The target is an anti-sigma factor antagonist from Sphaerisporangium, with the sequence: MVYPARETGLEIQQRHVGACTVVEIAGELDMYAVPRLRATLDLALKARRPPCLVLDLGRAAFCDSLGLGLLVSTLNRVREAGGRLALVVGPGMISRLLAITNLDHHFETYATCEEAVAVVEAA

The starting nanobody, numbered sequentially along its chain, is: EVQLVESGGGVVQPGRSLRLSCAASGFKVSLYDMHWVRQAPGKGLEWIGNIAFFGKTNYNPSLKSLVTISRDDSTNTLYLQMNSLRAEDTAIYYCAKDALFVEDGIIYNYLDYWGKGTLVTVSS

Backbone model:
Amino acid sequence: MVYPARETGLEIQQRHVGACTVVEIAGELDMYAVPRLRATLDLALKARRPPCLVLDLGRAAFCDSLGLGLLVSTLNRVREAGGRLALVVGPGMISRLLAITNLDHHFETYATCEEAVAVVEAA
Amino acid sequence: EVQLVESGGGVVQPGRSLRLSCAASGFKVSLYDMHWVRQAPGKGLEWIGNIAFFGKTNYNPSLKSLVTISRDDSTNTLYLQMNSLRAEDTAIYYCAKDALFVEDGIIYNYLDYWGKGTLVTVSS
């Protein structure tokens, strides 16, 4: 079954730093982005056990409830596999969204990707 | 099966300190956020604080200077240190396991397993 794809400014890039997979997201994390990001995360989680995953949201401008749901489900998959998940979140909309929704305490957050990788790789 | 067993409660004099323990089985405390909650007689539940699976602690602002939460991963045990106890600290103290998940697009965030509690009575 083929369904129409929405053309967006969403960019997803993946790279490896030591044992960790870094997934960088730019653009909007919404209903149109979630399927692509989920597919990327599925592969990253299957590639290593335990998973070491850094989601760099520093260039992500927006996140809706479906995007938040993906973050929560990813956290659970990493936790259940005995791994580590860190978010790179700058000051702005996403950090405020995490606080308003009471999700900020659940996520390990850092201002830069370098900080996140150093901590989750050492764990 | 998941079990949480609190211990260390009892009758203590005002001004003393007390350390409560929560022995967990059926899961690793290092993989979940863990919480302490108390209930004074005739009152509702009062959240004391938590320790995230990655080690960060968060506290109820009204209790922050009086309590410390810690975890020993090698013994699978959660601790609550309480200082300068007062009569108002008389309560049943519970440890609880965090649950956070998504079902049908809805994010659920609650405490899914609780211990039976340990009674602390602060009495002169």

All structures and binding outcomes described here are predictions from modeled complexes, not measurements.

## Mutant L31Y+N58R

In the starting nanobody, L31 in CDR1 hydrogen-bonds through its backbone to target R79, and N58 in CDR2 rests against target H105. As a result of L31Y+N58R, predicted affinity increases, and this mutant becomes the current lead. Y31 keeps the backbone bond and adds packing against target E80 and G82, while R58 gains a hydrogen bond to H105. Either mutation, or both, may account for the gain.

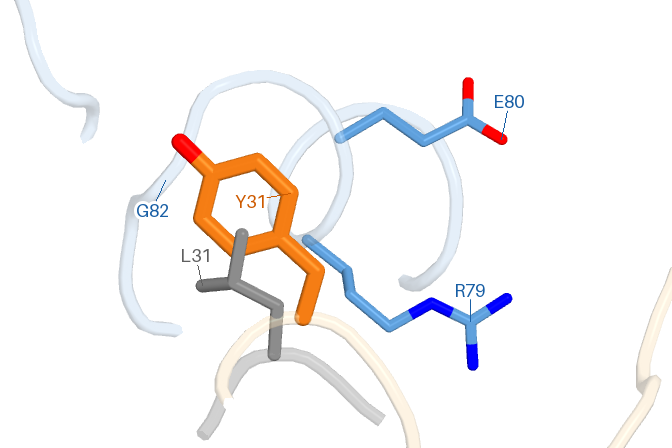
L31Y beside target R79, E80 and G82, with the old side chain in gray, the new one in orange and target residues in blue. Each close-up shows one of several predicted models, with close polar atoms joined by dashes; the discussion ignores those that don't recur across predictions.

## Mutant F54N

F54N replaces a CDR2 phenylalanine that lies against target R84, F107 and E108. The predicted binding outlook is strongly negative, and F54 stays. The mutant has no reliably modeled position on the target, plausibly because a small polar amide cannot cover the surface that the ring does.

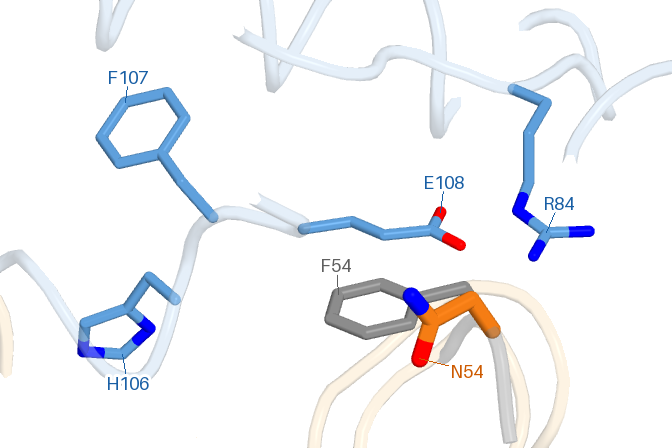
F54N, overlaid on the earlier pose, with target R84, H106, F107 and E108.

## Mutant N109G

N109 in CDR3 hydrogen-bonds to target H106 and to the backbone of target N102. If the binder carries N109G, it is expected to bind far less strongly, so the mutation is dropped. No clear binding mode emerges. Glycine has no side chain to form these bonds and may also loosen the loop.

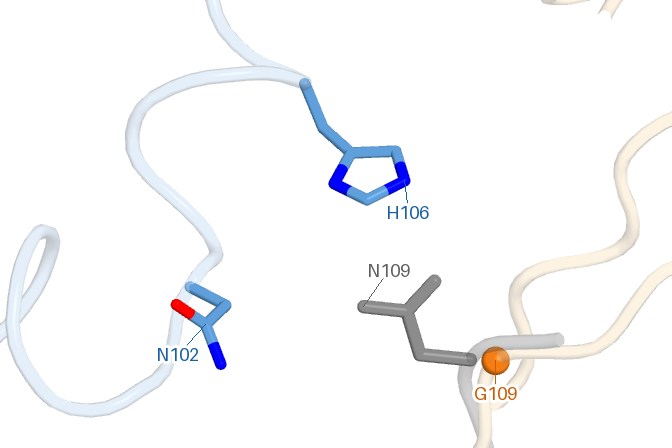
N109G with target N102 and H106.

## Mutant F53M

F53 in CDR2 packs against L75 and R79 on a target helix. Next to the current lead, the F53M mutant is predicted to bind much worse and is set aside. Its placement is uncertain. Methionine is hydrophobic but flexible, which suggests that this site needs the flat, rigid face of a ring.

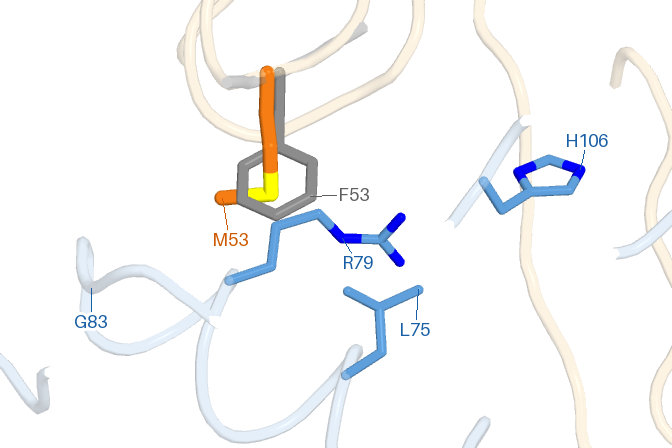
F53M, overlaid on the earlier pose, with target L75, R79, G83 and H106.

## Mutant D33P

D33P removes a CDR1 aspartate that hydrogen-bonds to target H106. In the predictions, this binder falls far short of the current lead, and D33 is kept. The complex is too uncertain to assign contacts. Proline cannot replace the carboxylate's bond, and its ring may distort the backbone.

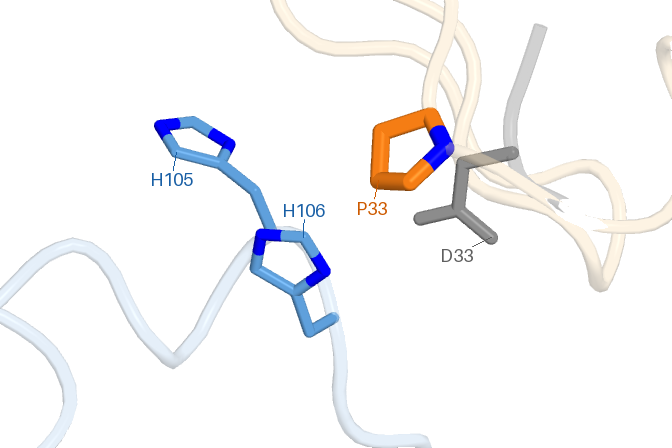
D33P with target H105 and H106.

## Mutant L100T

L100 in CDR3 sits against target V72, L103 and H106, and its backbone hydrogen-bonds to target N76. With L100T, computed affinity decreases sharply, leaving the current lead unchanged. No dependable pose is obtained. The shorter, more polar threonine probably underfills this largely hydrophobic site.

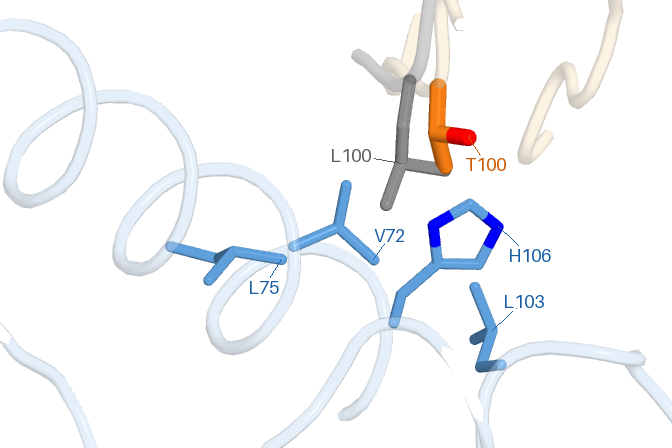
L100T with target V72, L75, L103 and H106.

## Mutant Y32R

Y32R places an arginine in CDR1 where tyrosine leans on target R79. The predicted outlook for binding is positive, and the mutant becomes the current lead. R32 forms a salt bridge with target E80, although it also lies near the like charge of R79. Binder Y31 meanwhile loses its backbone bond to R79 and its packing on E80. The new charge pair may outweigh these costs.

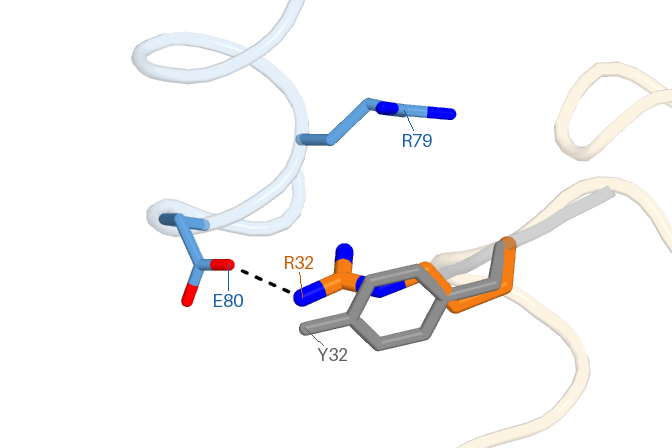
Y32R with target R79 and E80.

## Mutant F53Y

F53Y adds a hydroxyl to the CDR2 ring that contacts target L75 and R79. So modified, the binder is expected to bind more strongly, and it takes over as the current lead. Y53 preserves the packing and hydrogen-bonds to the backbone of target L85, in a strand. Unlike methionine, tyrosine keeps the aromatic face, and its added polar anchor is the likely benefit.

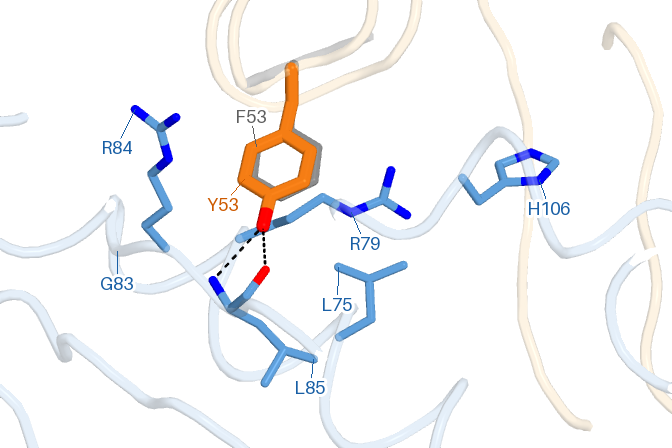
F53Y with target L75, R79, G83, R84, L85 and H106.

## Mutant S30R+Y31L

In CDR1, S30 has no consistent contact with the target, while Y31 rests on target E80 and G82. Compared with the current lead, S30R+Y31L is predicted to bind about equally well and is not carried forward. R30 only grazes target G82, and L31 brushes R79 and G82. Elsewhere, binder D33 replaces binder D98 in bonding to target H106, and binder L100 loses contact with target L103. Positions 30 and 31 appear tolerant, although opposing effects could cancel.

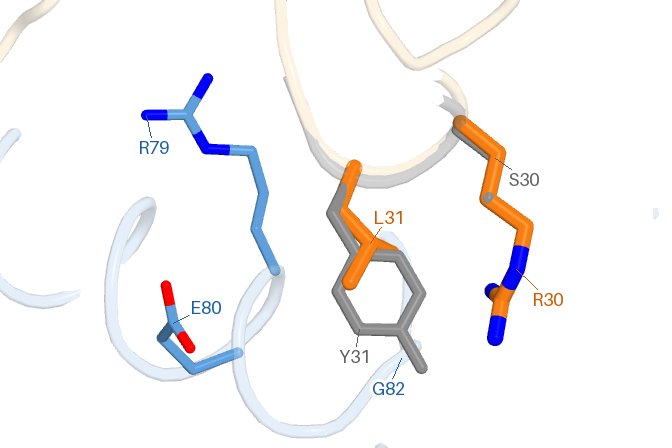
S30R+Y31L with target R79, E80 and G82.

## Mutant Y53L+N109Q

Binder Y53 contacts target L75 and R79 and bonds to the L85 backbone, while binder N109 bonds to target H106 and the N102 backbone. When Y53L+N109Q is modeled, it greatly underperforms the current lead, and neither mutation is kept. The nanobody cannot be placed with confidence. Leucine lacks both ring and hydroxyl, and the longer glutamine may misplace its amide, but their effects cannot be separated.

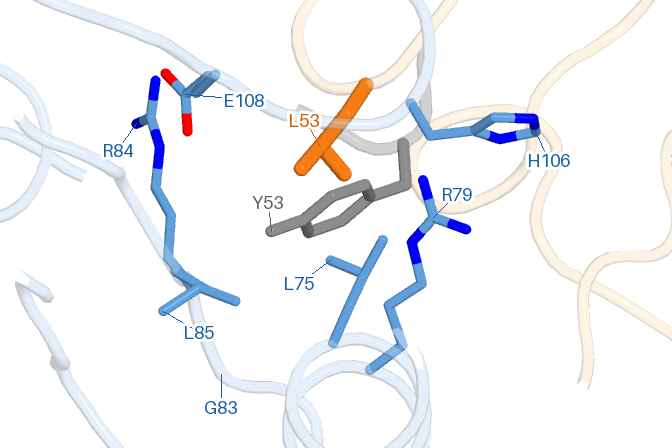
Y53L with nearby target residues, including L75, R79 and L85.

## Mutant D33I

In the current lead, D33 of CDR1 forms a salt bridge with target R79. As a result of D33I, predicted affinity drops steeply, so the aspartate remains. I33 packs against target H106, and binder F54 loses contact with target R84. Together with D33P, this suggests that position 33 needs a polar, probably acidic, group for which nonpolar packing is no substitute.

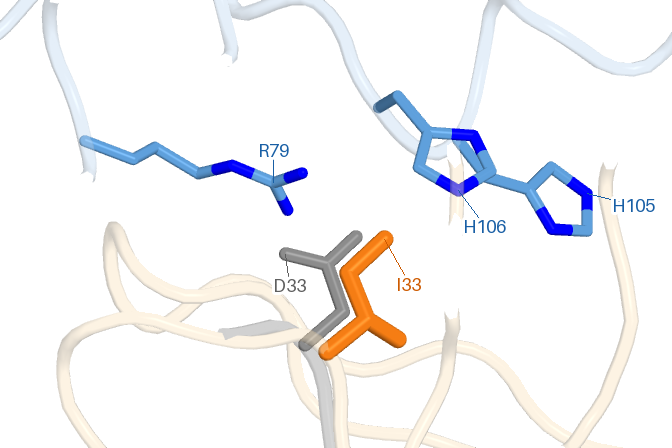
D33I with target R79, H105 and H106.

## Mutant L100Y

L100Y enlarges the CDR3 residue that meets target V72, L103 and H106 and bonds through its backbone to N76. The computed binding outlook is very unfavorable, and leucine is retained. Y100 touches target V72, L75, N76, R79 and H106, but the L103 contact and the backbone bond disappear, as does the bond from binder D98 to H106. With threonine also disfavored, the site seems to reward a close aliphatic fit over broader contact.

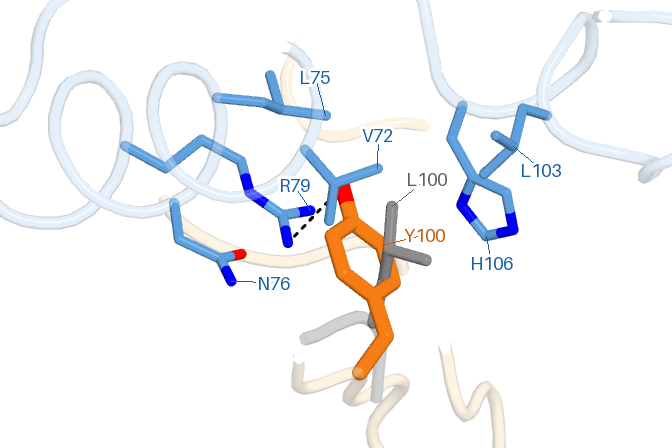
L100Y with target V72, L75, N76, R79, L103 and H106.

## Mutant D98L

D98 in CDR3 hydrogen-bonds to target H106. If D98L is introduced, the binder is predicted to bind far more weakly, and the current lead stands. L98 merely rests against the histidine, and binder L100 loses its packing on target L103. Binder D33 picks up a bond to H106, apparently too little to compensate for placing a nonpolar group in this polar network.

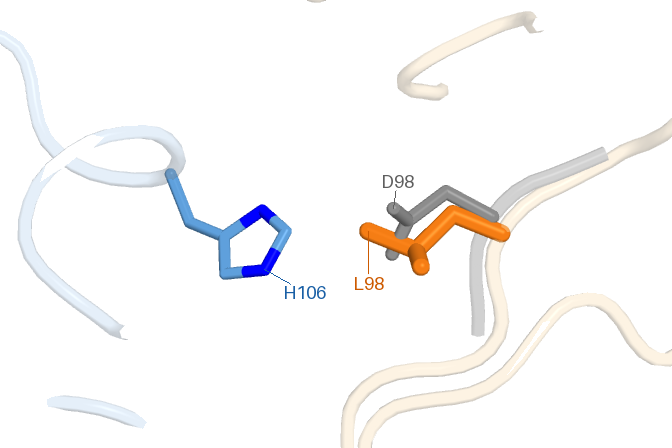
D98L with target H106.

## Mutant R58Y

R58 in CDR2 both packs against and hydrogen-bonds to target H105. In the predictions, the R58Y binder performs much like the current lead, which keeps its arginine. Y58 retains the packing without the hydrogen bond. This suggests that neither the bond nor the charge is essential when a ring covers the histidine.

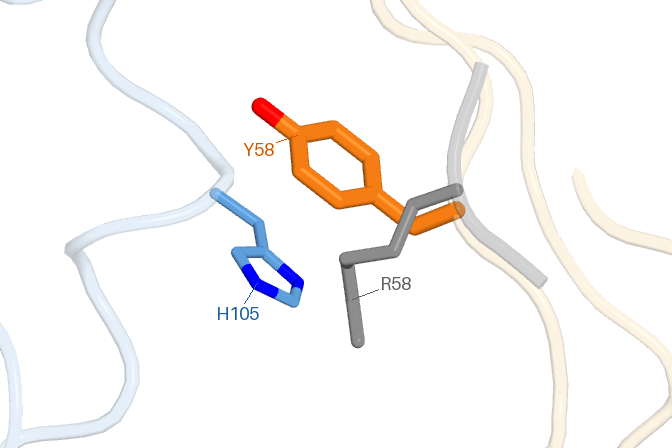
R58Y with target H105.

## Mutant R58K+I107V

Binder R58 engages target H105, while I107 in CDR3 lies against target L68, G69, V72 and L103. With R58K+I107V, predicted affinity decreases greatly, and the pair is discarded. K58 keeps both the packing and the hydrogen bond at H105, and binder D33 gains a bond to target H106, but V107 no longer reaches L68 or G69. The lost hydrophobic packing is the more likely cause, although neither mutation is tested alone.

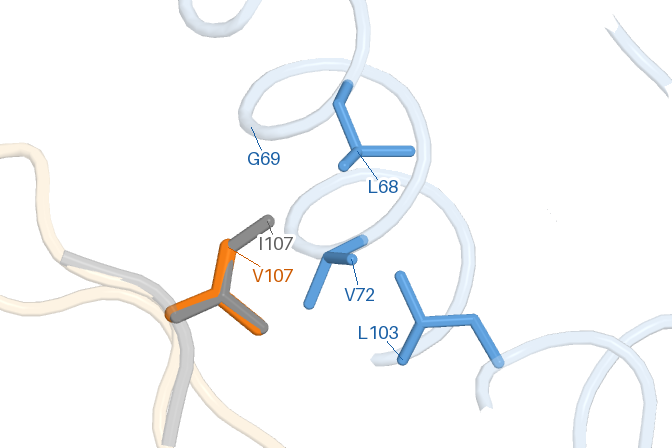
I107V with target L68, G69, V72 and L103.

## Mutant R32W+Y53Q

In the current lead, R32 sits near the like charge of target R79 and no longer shows its salt bridge to E80. Binder Y53 contacts target L75, R79 and the L85 backbone. Beside that design, R32W+Y53Q is predicted to bind far worse and is not adopted. Its binding mode is unresolved. Losing the ring at position 53 would fit the methionine and leucine mutants, but the bulky tryptophan may contribute as well.

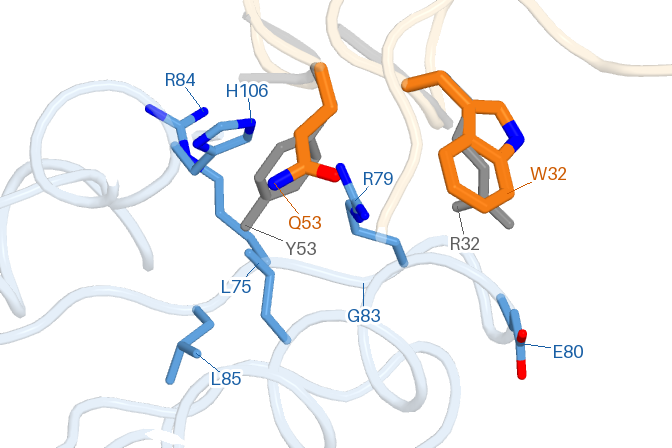
R32W+Y53Q, overlaid on the earlier pose, with target residues including L75, R79, E80 and L85.

## The resulting design and the target's preferences

The best-ranked design is L31Y+Y32R+F53Y+N58R, which is predicted to bind far better than the starting nanobody and has a confidently modeled interface.

Its sequence is: EVQLVESGGGVVQPGRSLRLSCAASGFKVSYRDMHWVRQAPGKGLEWIGNIAYFGKTRYNPSLKSLVTISRDDSTNTLYLQMNSLRAEDTAIYYCAKDALFVEDGIIYNYLDYWGKGTLVTVSS

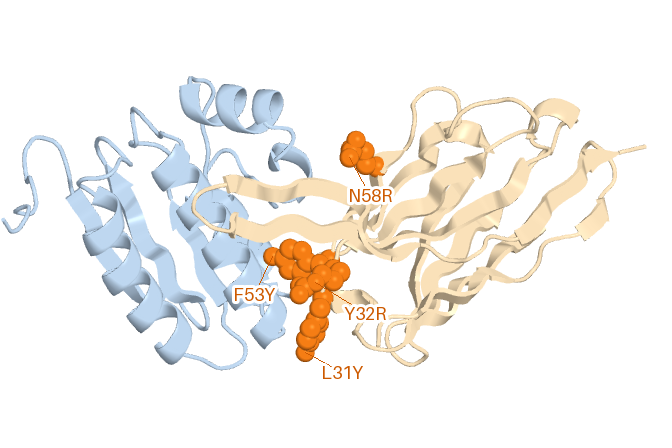
The whole complex, with the target in pale blue, the binder in pale orange and the side chains that differ from the start as orange spheres.

The predictions favor aromatic residues at binder positions 53 and 54. Tyrosine at 53 covers target L75 and R79 while bonding to the L85 backbone, and phenylalanine at 54 covers target R84, F107 and E108. In CDR3, they favor closely fitting aliphatic side chains on the patch around target V72 and L103: leucine at 100 and, less certainly, isoleucine at 107. Binder V102 shares this patch but is untested. Around target H106 and R79 the preference is polar, with aspartates at binder positions 33 and 98 and asparagine at 109.

There appears to be more latitude at binder positions 30, 31 and 58, with arginine and tyrosine ranking alike at 58. Arginine is preferred to tyrosine at 32, although the final contacts do not explain why. The changes to avoid, on these predictions, are removing the rings at 53 or 54, making 33 or 98 nonpolar, deleting the side chain at 109, and replacing L100 with a smaller polar or bulkier aromatic residue.